Interviewer: The target is an LRAT domain-containing protein from Pseudoalteromonas: MPLPILLGVSAAAVLANSFYRSEIEKQDKQRKLGLKASSAVGRYPCDHLPSEFQITPQIGSIVCCGVYNGFIHTGLVIDDDLVLELHGSGLSRAISFKRFLQDRSGQHIFIATDTLANPIIFDFDQEHVARQVFAYHDYHVSKRNCYSHSWYCLTGKMTPFASFELFNKALSSLVGHSIYWDRAKIKKLTS

The starting minibinder is: MIKFMEPILRANSDNKDDGDIKGLEYYMVEDKGYSEEEFKEELRKIVKTSKDEKLKEKLRDYLK

Modelled complex:
Amino acid sequence: MPLPILLGVSAAAVLANSFYRSEIEKQDKQRKLGLKASSAVGRYPCDHLPSEFQITPQIGSIVCCGVYNGFIHTGLVIDDDLVLELHGSGLSRAISFKRFLQDRSGQHIFIATDTLANPIIFDFDQEHVARQVFAYHDYHVSKRNCYSHSWYCLTGKMTPFASFELFNKALSSLVGHSIYWDRAKIKKLTS
Amino acid sequence: MIKFMEPILRANSDNKDDGDIKGLEYYMVEDKGYSEEEFKEELRKIVKTSKDEKLKEKLRDYLK
Repeated sequence: MPLPILLGVSAAAVLANSFYRSEIEKQDKQRKLGLKASSAVGRYPCDHLPSEFQITPQIGSIVCCGVYNGFIHTGLVIDDDLVLELHGSGLSRAISFKRFLQDRSGQHIFIATDTLANPIIFDFDQEHVARQVFAYHDYHVSKRNCYSHSWYCLTGKMTPFASFELFNKALSSLVGHSIYWDRAKIKKLTS
Repeated sequence: MIKFMEPILRANSDNKDDGDIKGLEYYMVEDKGYSEEEFKEELRKIVKTSKDEKLKEKLRDYLK
């Protein structure tokens, strides 16, 4: 029974466990030196380490935050302060960044960027994405989850992703470089 | 207000339930702090300008 603590690939373990803190610090050091990342994840999201960059999400950004038990939840930014996500109930919904974070246990929202901290702008079909909003789907942690739903919204293909790392591998392949998760700059203090 | 409000509503214009409208109302009112009347006014603008007759009929029914 492999423990996620020793794998270094589980963003859930990285968000909560100081044991993985040194891996993220190594990723940051490699990035500062301009070294190409050796894996699809160039920097794991981490609530507890300082962030050198705070990046404004763009339409077409993929965002994430931590959930209870250390899992990572993802969403697609489809408009200013509007995130499309698959809720655990199976409802595909559009919510604000504030609500995206408040419904989860994470402290920060992270956005997918490149080595230079530019936000990745994923192209998506507006009609396809609009059709997904407020539709119900059967949620399954390995077959139809937030990762597969985000991928379906981007590509039109339902691909199962059992882990955050597998999802990042697909994203990295799509854009041709490693995925870095930097803190999002969001006006979430007003209510 | 949000530029994707009409695209979302139009993509669901052939769906008879109002889950899309209620979801957008929740977003605008509960998430963003607009009034219910401000939300309804955005729907009325869509009814006035949209060329999608199924959408306009659905929105008119909701606004009654």

Designer: Every structure and binding outcome here is computed, not measured.

Interviewer: What does Gly19→Ala/Leu24→Val do to the binder?

Designer: Both sit in helix 2, where Leu24 rests against target Phe134 and Gly19 grazes it. Predicted binding is reduced. Both new residues only skim the ring, so valine is probably too short to replace leucine.

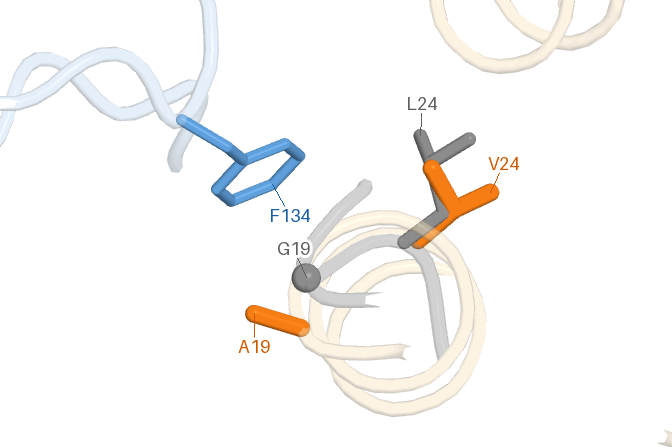
Gly19→Ala/Leu24→Val beside target Phe134, with old side chains gray, new ones orange and target residues blue. Dashes in these pictures mark polar contacts in a single prediction; a bond that most other predictions lack is treated as absent in the text.

Interviewer: And Tyr26→Glu/Tyr27→Val, also in helix 2?

Designer: Tyr26 leans on target Arg99, while Tyr27 contacts target Leu82, Ile95 and Ser96 and hydrogen-bonds to Asp81's backbone. Predicted affinity is lower than at the start. Glu26 gains a salt bridge to Arg99, but Val27 keeps only Leu82, a loss that may outweigh the gain.

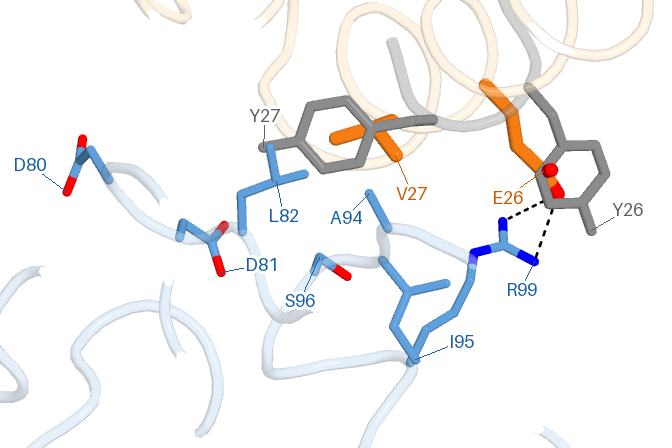
Tyr26→Glu/Tyr27→Val near target Asp81, Leu82, Ile95 and Arg99.

Interviewer: How about Tyr26→Phe/Lys32→Tyr?

Designer: Tyr26 touches target Arg99, and Lys32, in helix 2, forms a salt bridge with target Asp81. Predicted binding is sharply reduced. No reliable bound structure emerges, though losing the charge pair could contribute.

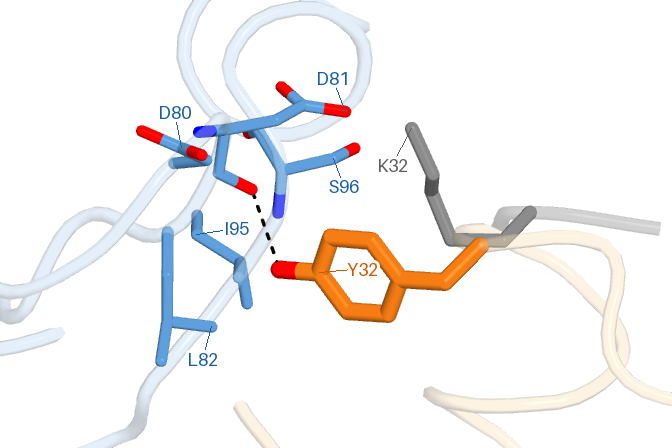
Lys32→Tyr near target Asp80, Asp81 and Leu82.

Interviewer: What happens with Lys3→Pro/Asp31→Asn?

Designer: Lys3, in the opening loop, hydrogen-bonds through its backbone to target Asp79. Asp31, in helix 2, bonds to target Ser96's backbone and pairs with Arg99. Predicted affinity is far lower, and the binder's placement is uncertain. Proline lacks a backbone NH and asparagine lacks the charge, so either could be responsible.

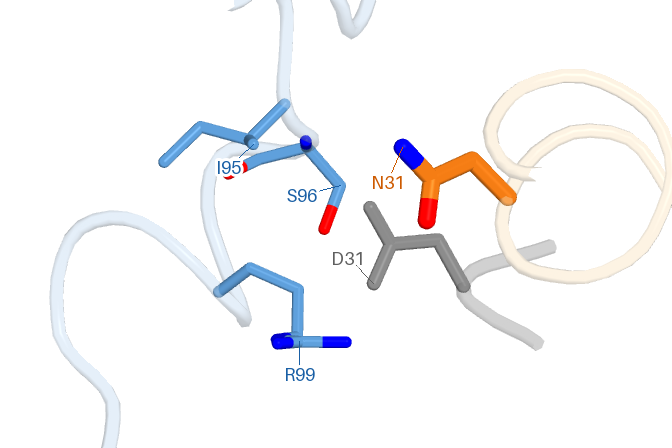
Asp31→Asn beside target Ile95, Ser96 and Arg99.

Interviewer: What about Ile8→Val/Asp20→Val?

Designer: Ile8, in helix 1, lies against target Ala130, Val133 and Phe134, while Asp20, in helix 2, hardly reaches Phe134. Predicted binding is improved, making this the current lead. Val8 keeps Ala130 and Val133, Val20 takes over Phe134, and binder Asn12 gains a hydrogen bond to Ala130's backbone. A nonpolar side chain plausibly suits the ring better than a carboxylate, but neither swap is isolated.

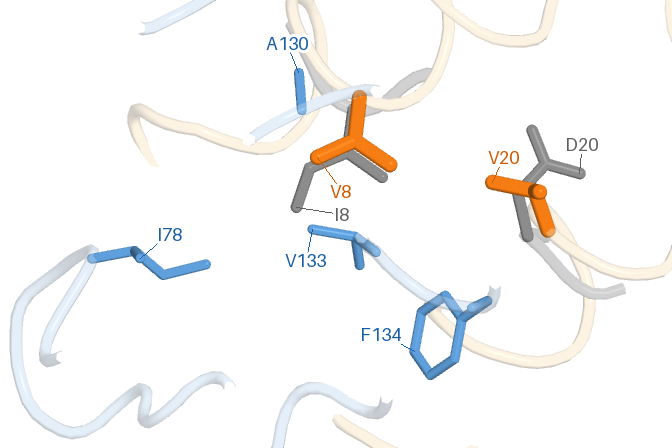
Ile8→Val/Asp20→Val beside target Ala130, Val133 and Phe134.

Interviewer: On that background, how does Tyr26→Phe/Lys32→Glu fare?

Designer: The old residues meet target Arg99 and Asp81, respectively. Predicted affinity is much lower, with no dependable pose. Glu32 might repel Asp81, although both variants at this position also carry Phe26.

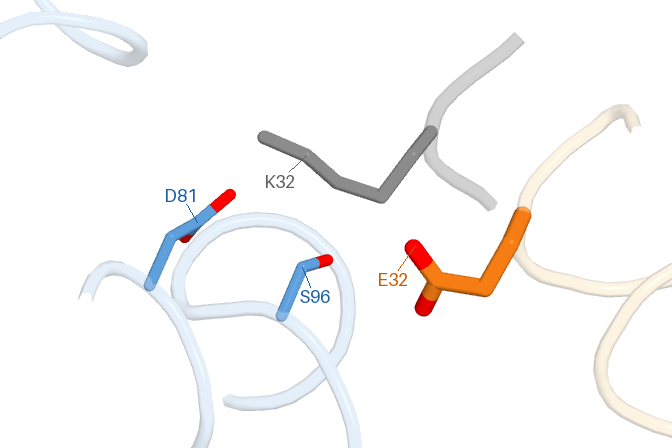
Lys32→Glu near target Asp81 and Ser96.

Interviewer: And Tyr27→Asn/Asp31→Lys?

Designer: Tyr27 and Asp31 hydrogen-bond to target Asp81 and Ser96, respectively. Predicted binding is greatly reduced, leaving the new contacts unknown. Asparagine probably cannot cover target Leu82 and Ile95 as a ring does, and lysine would bring positive charge toward target Arg99.

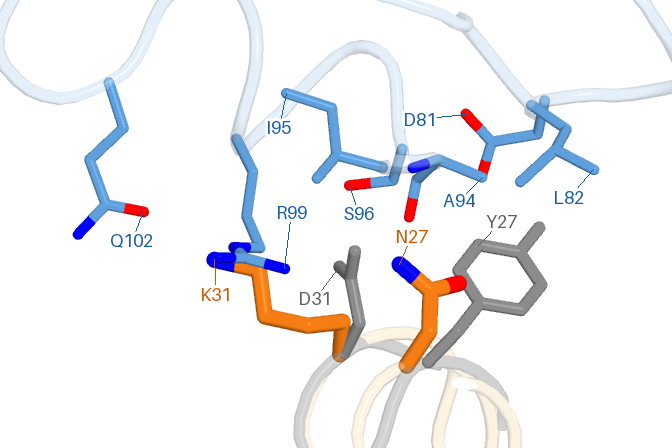
Tyr27→Asn/Asp31→Lys, overlaid on the earlier design's pose, near target Asp81, Ser96 and Arg99.

Interviewer: What comes of Lys3→Arg/Leu24→Glu?

Designer: Lys3's backbone holds target Asp79, and Leu24 sits on target Phe134. This variant has far lower predicted affinity and no settled position. Arginine preserves the charge, so placing an acid against Phe134 seems the likelier cause.

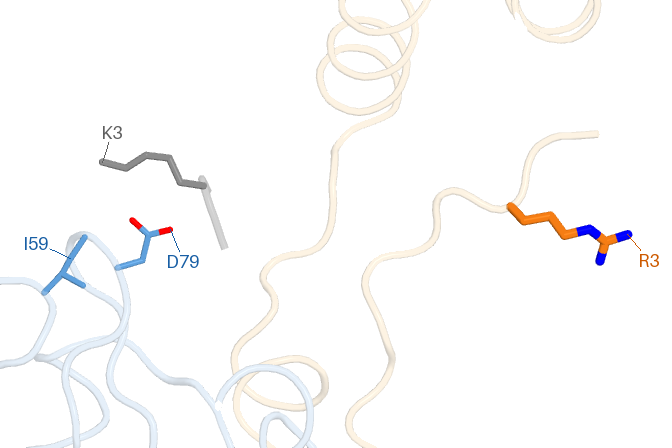
Lys3→Arg, overlaid on the earlier design's pose, near target Ile59 and Asp79.

Interviewer: How about Ile2→Lys/Tyr27→Phe?

Designer: Ile2, in the opening loop, brushes target Asp79 and Leu82, and Tyr27 bonds to target Asp81's backbone. Predicted binding is strongly reduced, and the geometry is unclear. Phenylalanine keeps the ring without the hydroxyl, suggesting that the hydrogen bond matters, though Lys2 may share the blame.

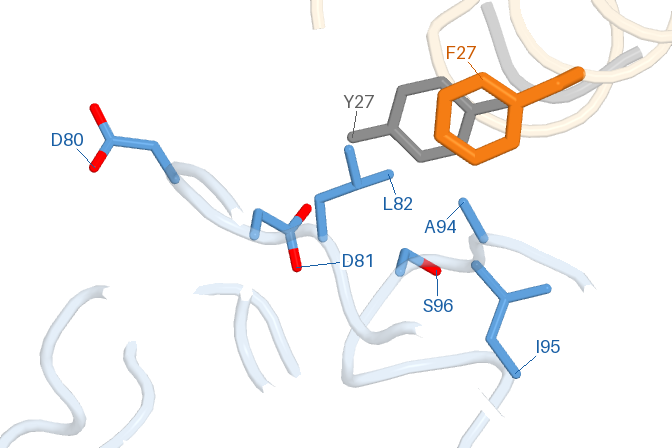
Tyr27→Phe among target Asp81, Leu82, Ile95 and Ser96.

Interviewer: What does Gly23→Arg/Tyr26→Ser do?

Designer: Gly23, in helix 2, lies at the edge of target Phe134, and Tyr26 meets target Arg99. Predicted affinity is much lower. There is no trustworthy pose to explain it, but arginine may be too bulky where glycine sits.

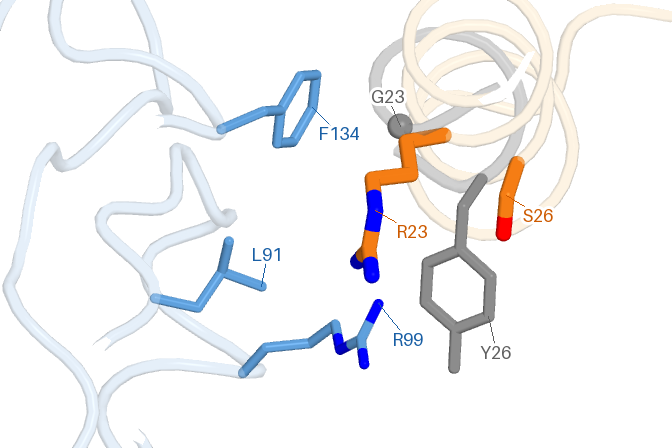
Gly23→Arg/Tyr26→Ser near target Leu91, Arg99 and Phe134.

Interviewer: And Tyr26→Glu/Tyr27→Trp?

Designer: The tyrosines cover target Leu82, Ile95, Ser96 and Arg99. Predicted binding is severely reduced, with no clear docking arrangement. Tryptophan is larger and lacks the hydroxyl, so it may not reproduce Tyr27's fit.

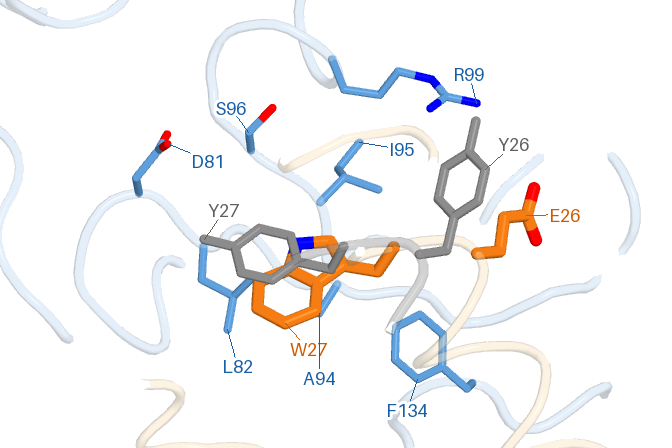
Tyr26→Glu/Tyr27→Trp near target Asp81, Leu82, Ile95 and Arg99.

Interviewer: What about Ala11→Val/Asn15→Lys?

Designer: Ala11, in helix 1, contacts target Ala130 and Arg131, while the loop residue Asn15 has no lasting partner. Predicted affinity is higher, and both swaps join the current lead. Val11 meets the same residues, perhaps filling the space better, and Lys15 stays free. Binder Arg10 pairs with target Glu127 and binder Pro7 meets target Gln126, although the binder's Asn12 bond and Val20 packing drop out.

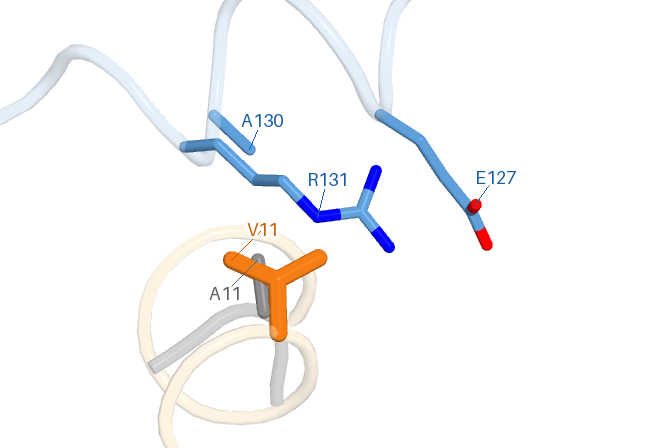
Ala11→Val beside target Glu127, Ala130 and Arg131.

Interviewer: How does Phe4→Tyr/Asp31→Gln compare?

Designer: Phe4, in helix 1, nestles among target Ile78, Asp79, Phe124, Gln126, Val129 and Ala130. Asp31 bonds to target Ser96 and touches Arg99. Predicted binding is greatly reduced, and the contacts cannot be trusted. The added hydroxyl may fit poorly, or the longer, neutral glutamine may disrupt the Ser96 bonds.

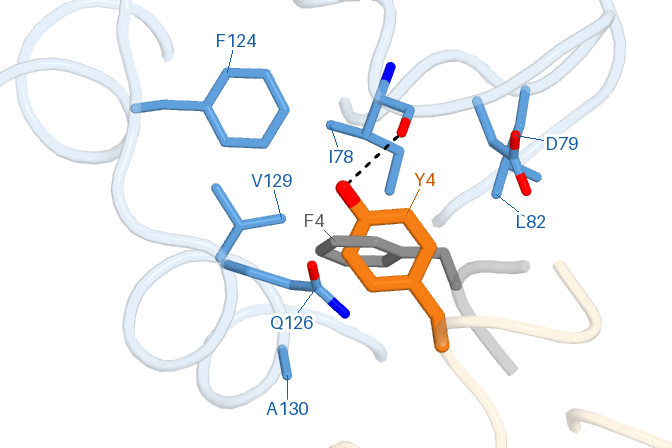
Phe4→Tyr among target Ile78, Phe124, Gln126 and Val129.

Interviewer: And Phe4→Arg/Asp31→Trp?

Designer: The same contacts are at stake. Predicted affinity is far lower, without a credible pose. Arginine would put charge in a largely nonpolar patch, and tryptophan probably cannot mimic aspartate's hydrogen bonding.

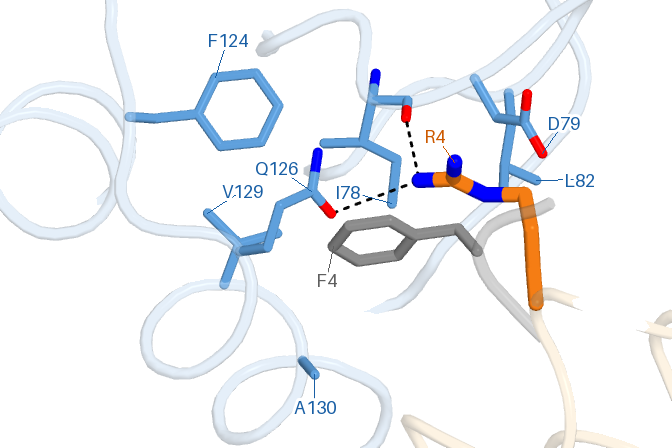
Phe4→Arg among target Ile78, Asp79, Phe124 and Val129.

Interviewer: What happens with Lys3→Leu/Tyr26→Ala?

Designer: Lys3 bonds to target Asp79, and Tyr26 rests on target Arg99. Predicted binding is essentially unchanged, so the current lead stays. Leu3 keeps the backbone bond, while Ala26 loses touch with the target. A salt bridge from binder Asp14 to target Arg131 appears as binder Arg10's disappears. Neither old side chain seems essential, which points toward the partner swaps in earlier variants that change Tyr26.

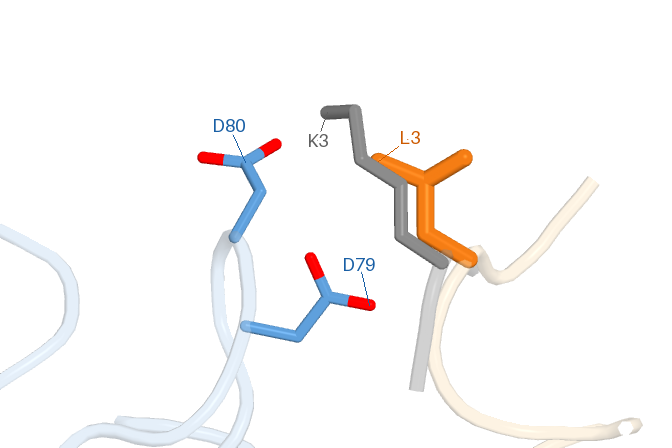
Lys3→Leu beside target Asp79 and Asp80.

Interviewer: How about Ile2→Pro/Gly23→Leu?

Designer: Ile2 lightly touches target Asp79 and Leu82, as Gly23 does target Phe134. Predicted affinity is lower. Pro2 now presses on Leu82 and Leu23 on Phe134, but binder Tyr27 trades its Asp81 bond and Leu82 contact for target Arg93 and Phe134. The new packing may displace that tyrosine.

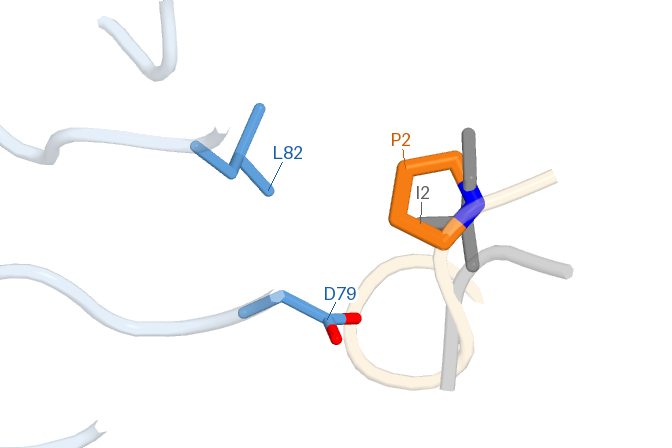
Ile2→Pro beside target Asp79 and Leu82.

Interviewer: And Phe4→Ser/Leu24→Phe?

Designer: Phe4 occupies the patch around target Ile78, with a backbone bond to Asp79, and Leu24 contacts target Phe134. Predicted binding is improved, and this becomes the current lead. Ser4 gives up the nonpolar contacts but keeps the backbone bond and adds another hydrogen bond to Asp79. Phe24 spans target Val133 and Phe134. Binder Asn12 and Asp14 engage target Ala130 and Arg131, while the binder's Pro7 and Arg10 contacts lapse. Either the extra bond or the broader aromatic packing could explain the gain.

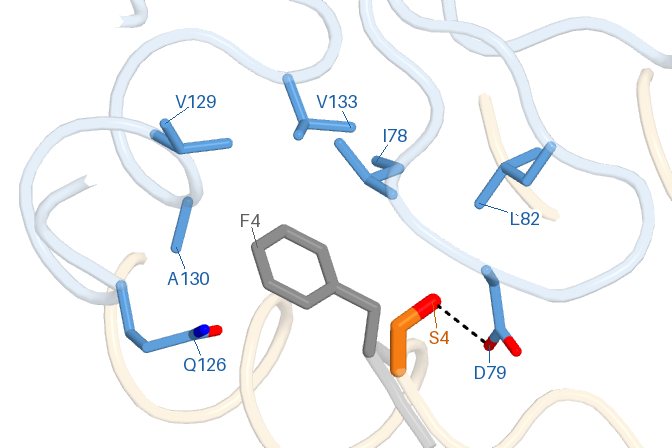
Phe4→Ser near target Ile78, Asp79, Gln126 and Ala130.

Interviewer: Which design is best overall?

Designer: The one carrying Phe4→Ser/Ile8→Val/Ala11→Val/Asn15→Lys/Asp20→Val/Leu24→Phe, with a confidently modelled interface and far higher predicted affinity than the start: MIKSMEPVLRVNSDKKDDGVIKGFEYYMVEDKGYSEEEFKEELRKIVKTSKDEKLKEKLRDYLK

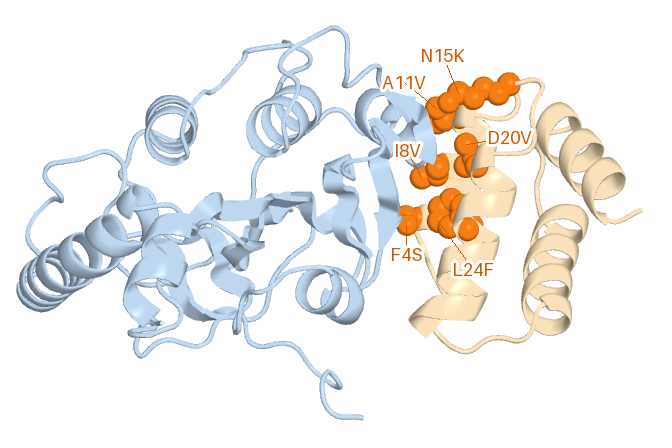
The final complex, with the target pale blue, the binder pale orange and side chains that differ from the start as orange spheres.

Interviewer: What does this target want from a binder?

Designer: The predictions favor nonpolar cover over target Ala130, Val133 and Phe134, supplied in the best design by valines at binder positions 8, 11 and 20 and phenylalanine at 24. Alongside, binder Asn12 bonds to Ala130's backbone and Asp14 pairs with target Arg131.

They also favor keeping binder Tyr27, whose ring covers target Leu82 and Ile95 while its hydroxyl can reach Asp81's backbone. Binder Asp31 suits target Ser96 and Arg99, and binder Lys32 complements target Asp81. Target Asp79 takes backbone bonds from binder positions 3 and 4, where a small polar serine serves at 4. Positions 3 and 26 appear to allow some variation.

The predictions disfavor replacing binder Tyr27, Asp31 or Lys32, adding bulk at 23, or putting a shorter or acidic residue at 24. Because the swaps come in pairs, each of these preferences remains an inference.